The site on this anti-sigma factor antagonist, from a Terrabacteria group organism, posed a mixed chemical problem. Its mostly helical surface placed leucine, isoleucine and valine side chains among small hydroxyl groups and long, positively charged lysines and arginines. A nanobody had to cover the greasy parts without stranding the polar ones. All structures and outcomes here were computed, and none was measured.

Target sequence: MEITVNPVGEQAAVVQLRGRLDLLVANDVKQRLVKAVNEGFRLLVIDMSEVSFVDSSGLGALIGGLKAARLAGGDLRLAQPGAQALAMLELTTLNRVLRPFPNVTEALQASL

Starting nanobody (VHH): QVQLVETGGGLVQPGGSLRLSCTASGFTSDDYFDNWVRQAPGKGLEWLSGIFNDGGLFYYVDSVKGRFTISRDNAKNTLYLQMNSLQPDDTAVYFCARLTIDESGGNPVELYWGQGTQVTVSS

Computed backbone of the complex, before any changes:
């Protein structure tokens, strides 16, 4: 799992994830998302275009990041989830909480 | 070992109310996100509402806003769904689900499901 955080303005960041979002990396991903919120990025857009797999531990990491962002008055949104990630979100019904967007631009511009 | 048990379902007339309960046991995680999800006959799962363990953040699908209220009583390890103004389209099996967010209590980070409770709204 590779994690790249790209600031967008002063209060948002695009977080690029590459690889598998699973039990092995879930805690590291959660901690990096929380750190980004603590650094002042209240809106996090998770670019999932290069995520090949998501399990329940990976979803837990994203929900943990969402909690941190929402407590800071912001949000966490998903962009470009692949077919497997989207299916996992829909199977678990978490696509209503972790809102998937077709691209990073739409995720950045969506209202709360 | 870990368990979620829904209760409070039943038959109700249109316009009526029910309160669903979901009692959790065996969990040792301190951080989790609890959900209500339903499945109507012949349909897929429909997420309704979610609440974090501290009760401060909660969410609803548009179709139940104003009619359904999620809440929790942490002293009883119980999640609630108060359902008012029930309509025939609310007929479904209602599930609670818990997503654990951290591993501090020894439970894995996973999505756990209850067995479901039937709600039937008919005249």
């Amino acid at each position: 799992m590779e994690i790249t955080v790209n600031p967008v303005g002063e209060q948002a960041a695009v977080v690029q994830l590459r690889g598998r979002l699973d039990l092995l990396v879930a805690n590291d991903v959660k901690q990096r998302l929380v750190k980004a919120v603590n650094e002042g990025f209240r809106l996090l857009v998770i670019d999932m275009s290069e995520v090949s797999f998501v399990d329940s531990s990976g979803l837990g990491a994203l929900i943990g990041g969402l909690k941190a962002a929402r407590l800071a008055g912001g949000d966490l949104r998903l962009a470009q989830p692949g077919a497997q990630a989207l299916a996992m979100l829909e199977l678990t019904t978490l696509n209503r909480v972790l809102r998937p967007f077709p691209n990073v631009t739409e995720a950045l511009q969506a209202s709360l | 070992q870990v368990q979620l048990v829904e209760t409070g379902g039943g038959l109700v007339q249109p316009g009526g109310s029910l309160r669903l309960s979901c009692t959790a046991s065996g969990f040792t995680s301190d951080d989790y996100f609890d959900n209500w999800v339903r499945q109507a006959p012949g349909k897929g799962l429909e997420w309704l509402s979610g609440i974090f363990n501290d009760g401060g953040l909660f969410y609803y699908v548009d179709s139940v806003k104003g009619r359904f209220t999620i809440s929790r009583d942490n002293a009883k390890n119980t999640l609630y769904l108060q359902m008012n103004s029930l309509q025939p389209d609310d007929t479904a099996v209602y599930f609670c689900a818990r997503l654990t967010i951290d591993e501090s209590g020894g439970n894995p980070v996973e999505l756990y499901w209850g067995q479901g409770t039937q709600v039937t709204v008919s005249s």

Numbering runs sequentially along each chain, without an antibody scheme. Every replacement was made in the binder, on the best design so far, called the baseline.

## Step 1: L99→R and L111→I

With L99→R and L111→I in CDR3, predicted affinity decreased. L99 had packed against the target's G60 and I63, and L111 against its T92. The variant could not be placed reliably. Pushing a charge onto a nonpolar patch was a plausible cause, though the replacements were not separated.

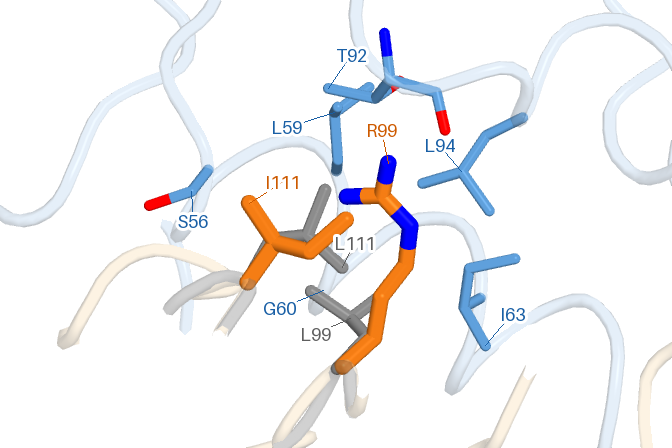
L99→R and L111→I laid onto the earlier pose near target G60, I63 and T92, with old side chains gray, new ones orange and target residues blue. Here and below, any dashes link polar atoms that lie close in one sampled model; some don't hold up in repeat predictions, and the text doesn't count them.

## Step 2: L57→S

L57→S in CDR2 underperformed in silico. The leucine had rested on the target's R70 and L71, and no dependable pose emerged without it. Serine was probably too short and polar to cover a leucine and the hydrocarbon stem of an arginine.

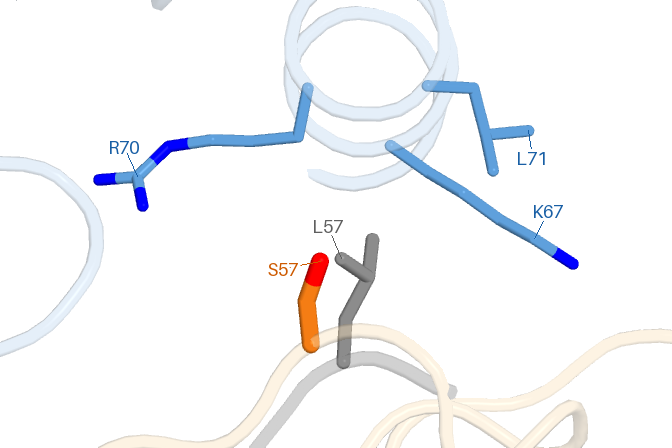
L57→S beside target K67, R70 and L71.

## Step 3: F52→K, D54→W and D102→Q

Together, F52→K, D54→W and D102→Q ranked far worse, leaving the binding geometry uncertain. F52 had packed against target I63 and K67, while D54 and D102 had only grazed target K67 and K30, respectively. Trading an aromatic ring for a positive charge beside a lysine was the likeliest of several possible problems.

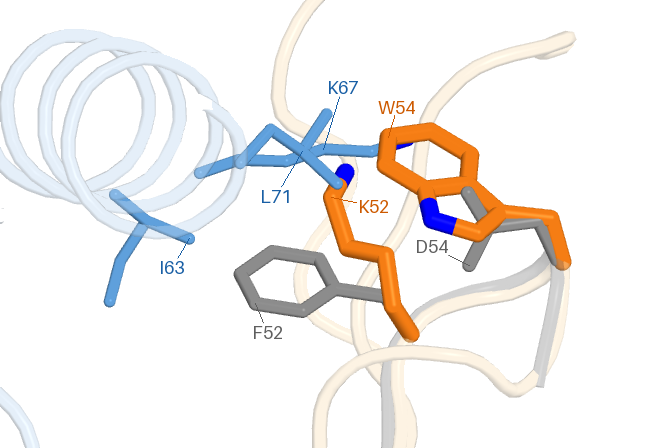
F52→K and D54→W laid onto the earlier pose, with target I63, K67 and L71.

## Step 4: F52→G

On its own, F52→G was expected to reduce affinity. Glycine left no side chain to cover the target's I63 and K67, and no convincing complex formed in the model. Lost packing, perhaps with a floppier CDR2, could explain the result.

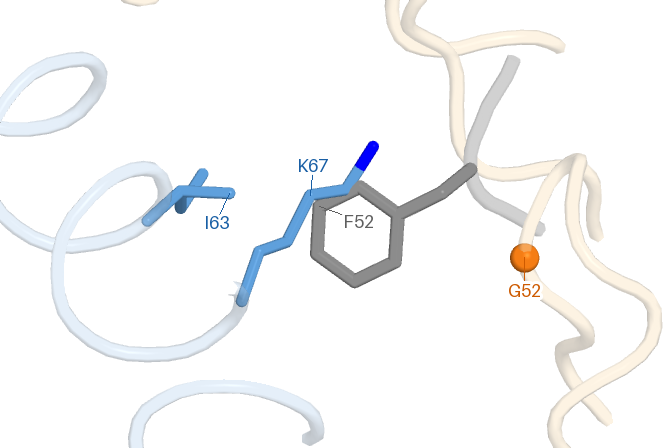
F52→G next to target I63 and K67.

## Step 5: F52→Y and L57→Y

The pair F52→Y and L57→Y ranked worse and gave no trustworthy pose. Tyrosine added a hydroxyl where F52 had met target I63 and K67, and bulk where L57 had met target R70 and L71. Either might have disturbed the fit.

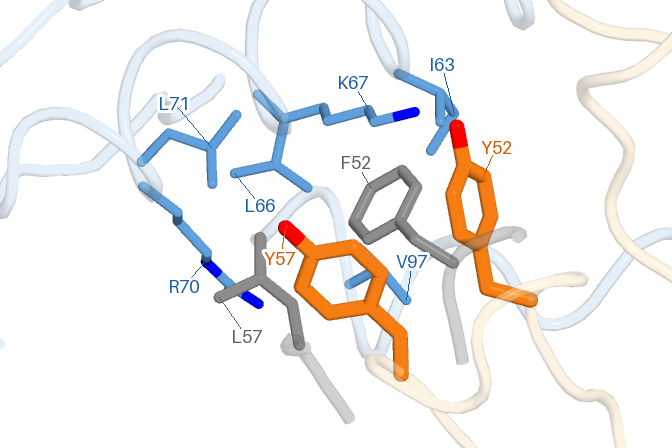
F52→Y and L57→Y among target I63, L66, K67, R70, L71 and V97.

## Step 6: Y59→V and T100→L

Y59→V with T100→L left predicted affinity about level, and neither was kept. Valine gave up the tyrosine's packing on target R70 and only brushed target R96 and V97. Position 100 lost its faint touch on target G60, and binder L111 stopped packing on target T92. Those contacts seemed dispensable in this background.

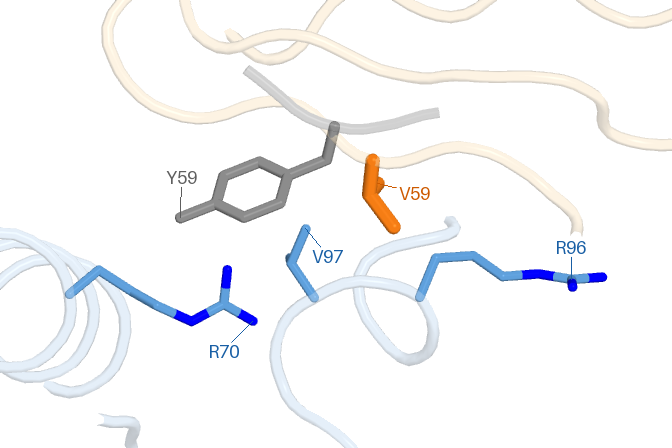
Y59→V with target R70, R96 and V97.

## Step 7: D102→E and L111→T

Combining D102→E and L111→T was expected to hurt. D102 had scarcely reached target K30, while L111 had leaned on target T92. With no reliable new pose, and the T92 packing shed harmlessly in step 6, the contacts did not explain the decline.

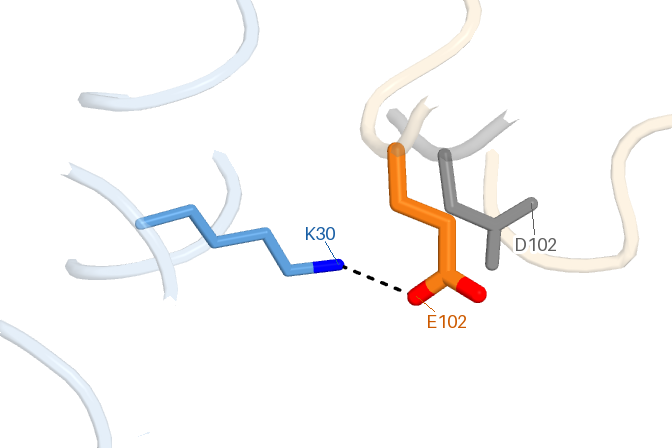
D102→E near target K30.

## Step 8: N35→H and L57→I

N35→H with L57→I outperformed the baseline in silico, and both were carried forward. In CDR1, asparagine had skimmed only target L94, whereas histidine lightly reached target T92, T93 and L94. Isoleucine preserved the packing on target R70 and L71. The larger histidine may have filled space along the target loop, but either replacement could have supplied the gain.

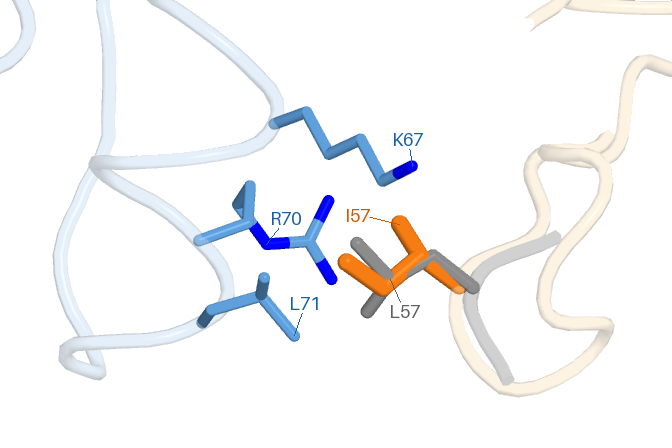
L57→I against target K67, R70 and L71.

## Step 9: D31→P and V109→Y

Predicted affinity decreased sharply with D31→P and V109→Y, and the pose became unreliable. D31 had formed a salt bridge with target K67. V109 had packed on target S57 and hydrogen-bonded through its backbone to target S56 and S57. Proline removed the charge, and tyrosine may have been too large to let the backbone approach those serines.

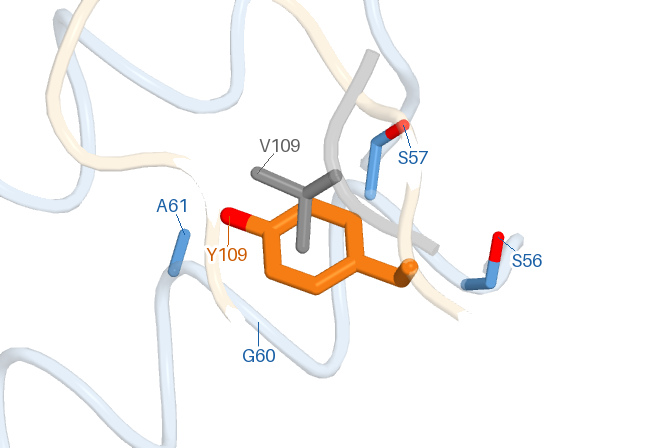
V109→Y beside target S56, S57, G60 and A61.

## Step 10: P108→T

The single replacement P108→T ranked far better and joined the baseline. Proline had made no lasting contact, and threonine only grazed target S56 and S57. The larger changes were nearby in CDR3: E103 gained a salt bridge to target K30, G106 a backbone hydrogen bond to target S57, and N107 a hydrogen bond to target K30. Proline restricts the backbone, so removing it probably let the loop settle against the target.

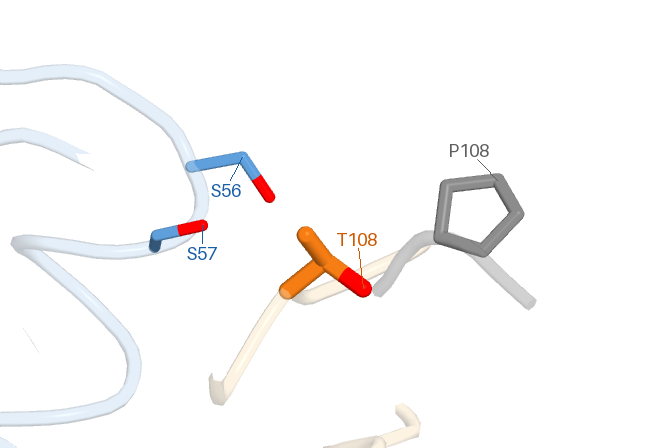
P108→T near target S56 and S57, with the old binder laid onto the new pose.

## Step 11: S29→V, D54→S and T108→Q

Predicted affinity increased with S29→V, D54→S and T108→Q, and all were retained. Position 29 stayed off the target, position 54 lost a slight touch on target L71, and glutamine added a light contact with target L23 to those with the serines. Binder E103 left target K30 and, in the new baseline, paired with target K67. These shifts did not single out a cause.

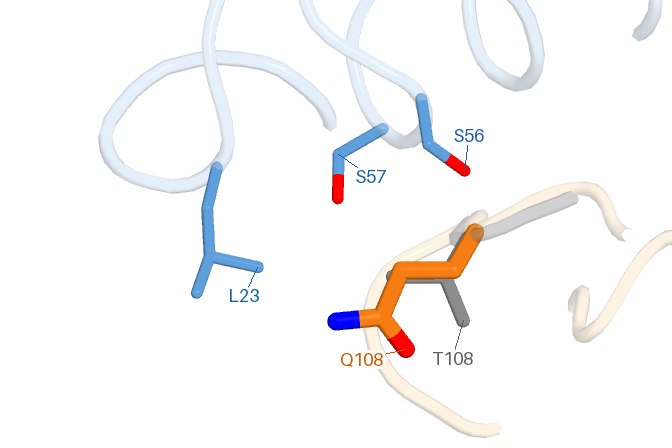
T108→Q with target L23, S56 and S57.

## Step 12: Y59→D and E103→Q

Y59→D plus E103→Q was expected to reduce affinity greatly. By then Y59 hydrogen-bonded to target R70 and packed on target R70 and V97. Aspartate held no stable contact despite the nearby arginine, and binder I57 lost its packing on target L71. Q103 exchanged the salt bridge to target K67 for a hydrogen bond to target K30. Lost packing and lost charge pairing may both have counted.

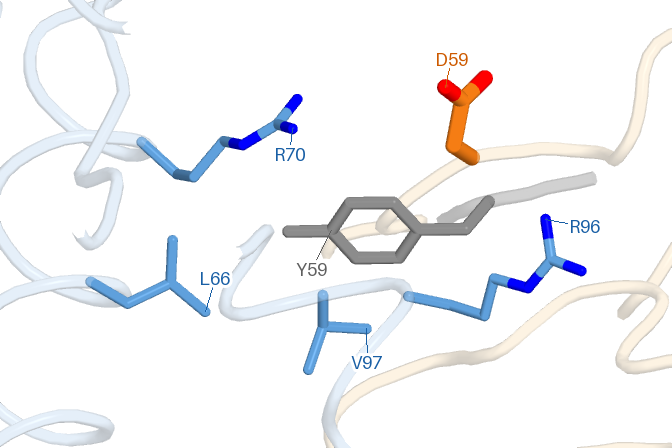
Y59→D near target L66, R70, R96 and V97.

## Step 13: F58→Y and I101→L

The variant carrying F58→Y and I101→L underperformed heavily in silico. Position 58 lost only a marginal contact with target R70, leucine still packed on target I63, and binder E103 regained its bridge to target K30. The contacts did not account for so large a drop from such conservative replacements.

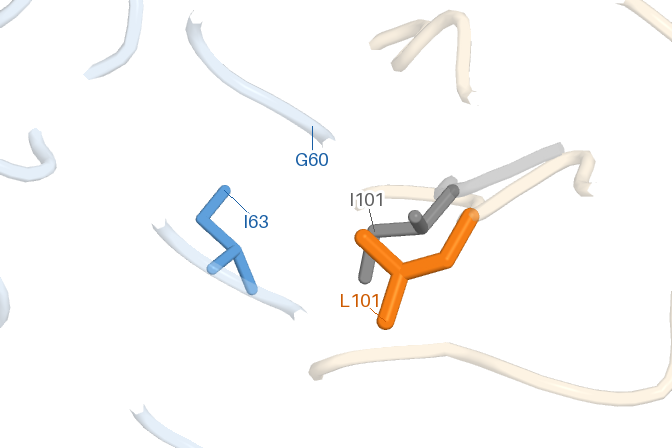
I101→L beside target G60 and I63.

## Step 14: F52→L

F52→L alone ranked far worse. In this baseline the phenylalanine lay among target I63, L66, K67 and V97, and the leucine variant found no secure pose. Hydrophobicity was apparently not enough, and the patch seemed to need the reach of a broad, flat ring.

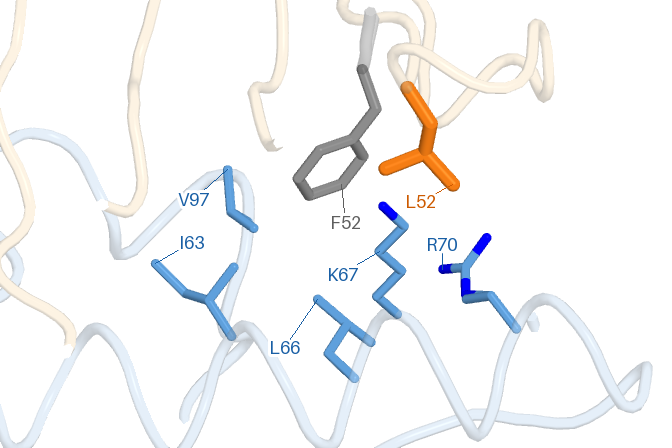
F52→L among target I63, L66, K67, R70 and V97.

## Step 15: F52→Y and E103→D

F52→Y with E103→D was expected to hurt substantially, and its placement was uncertain. A hydroxyl may have suited the largely nonpolar patch at target I63, L66 and V97 poorly, while the shorter acid may have fallen short of target K67. As in step 5, tyrosine's own effect was not isolated.

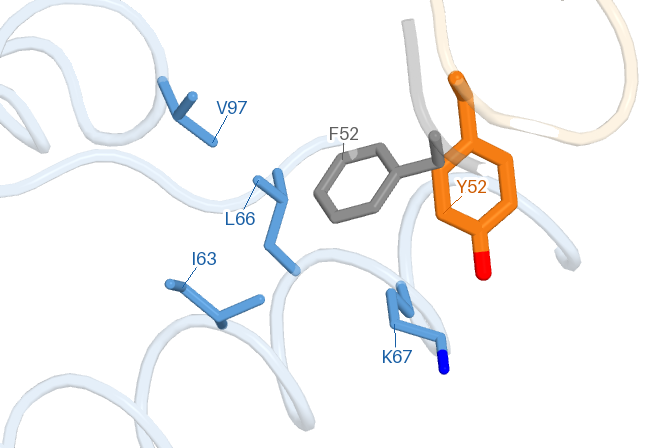
F52→Y with target I63, L66, K67 and V97.

## Step 16: D31→N and H35→N

D31→N and H35→N caused a large decrease in predicted affinity. At position 31, the salt bridge to target K67 became a hydrogen bond, and at position 35 a hydrogen bond to target T93 faded to a slight touch. Binder E103 moved from target K67 to K30, binder F52 lost target L66, and binder W113 lost target T93. The CDR1 changes seemed to unsettle the wider interface.

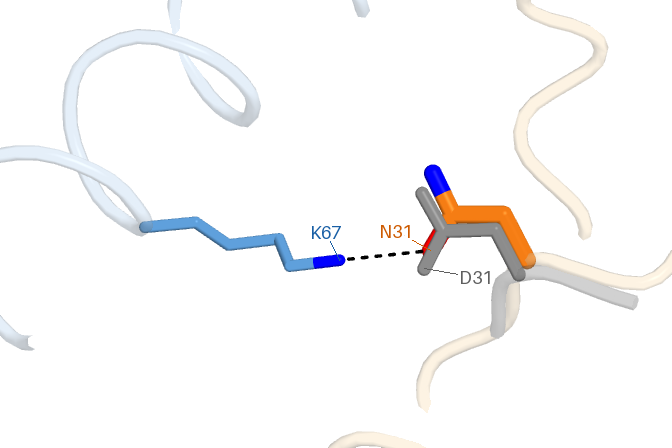
D31→N next to target K67.

## What the predictions favored

The best design came from step 11 and ranked far better than the start, with a confidently predicted interface. It carried S29→V, N35→H, D54→S, L57→I and P108→Q.

Final sequence: QVQLVETGGGLVQPGGSLRLSCTASGFTVDDYFDHWVRQAPGKGLEWLSGIFNSGGIFYYVDSVKGRFTISRDNAKNTLYLQMNSLQPDDTAVYFCARLTIDESGGNQVELYWGQGTQVTVSS

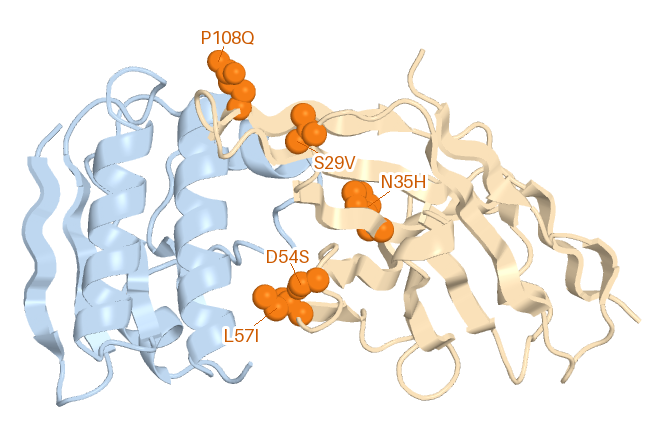
The whole final complex, with the target pale blue, the binder pale orange and side chains that differ from the start as orange spheres.

The predictions favored a nonpolar core built around phenylalanine at binder position 52, covering target I63, L66, K67 and V97. An aliphatic residue at 57 and tyrosine at 59 covered the area around target R70, while binder F33, W47, L99, I101, L111 and W113 completed the packing.

Around that core, the favored design offered acids at 31 and 103 to target K67, and histidine at 35 to target T93. Its CDR3 ranked better with threonine or glutamine than with proline at 108, and made hydrogen bonds from G106, N107 and V109 to the target's serines, N27 and K30.

The clearest things to avoid were a smaller side chain at 52, serine at 57 and proline at 108. Less directly, combined replacements argued against charge at 52, 59 or 99, bulk at 109, and neutralizing the acids facing target K67.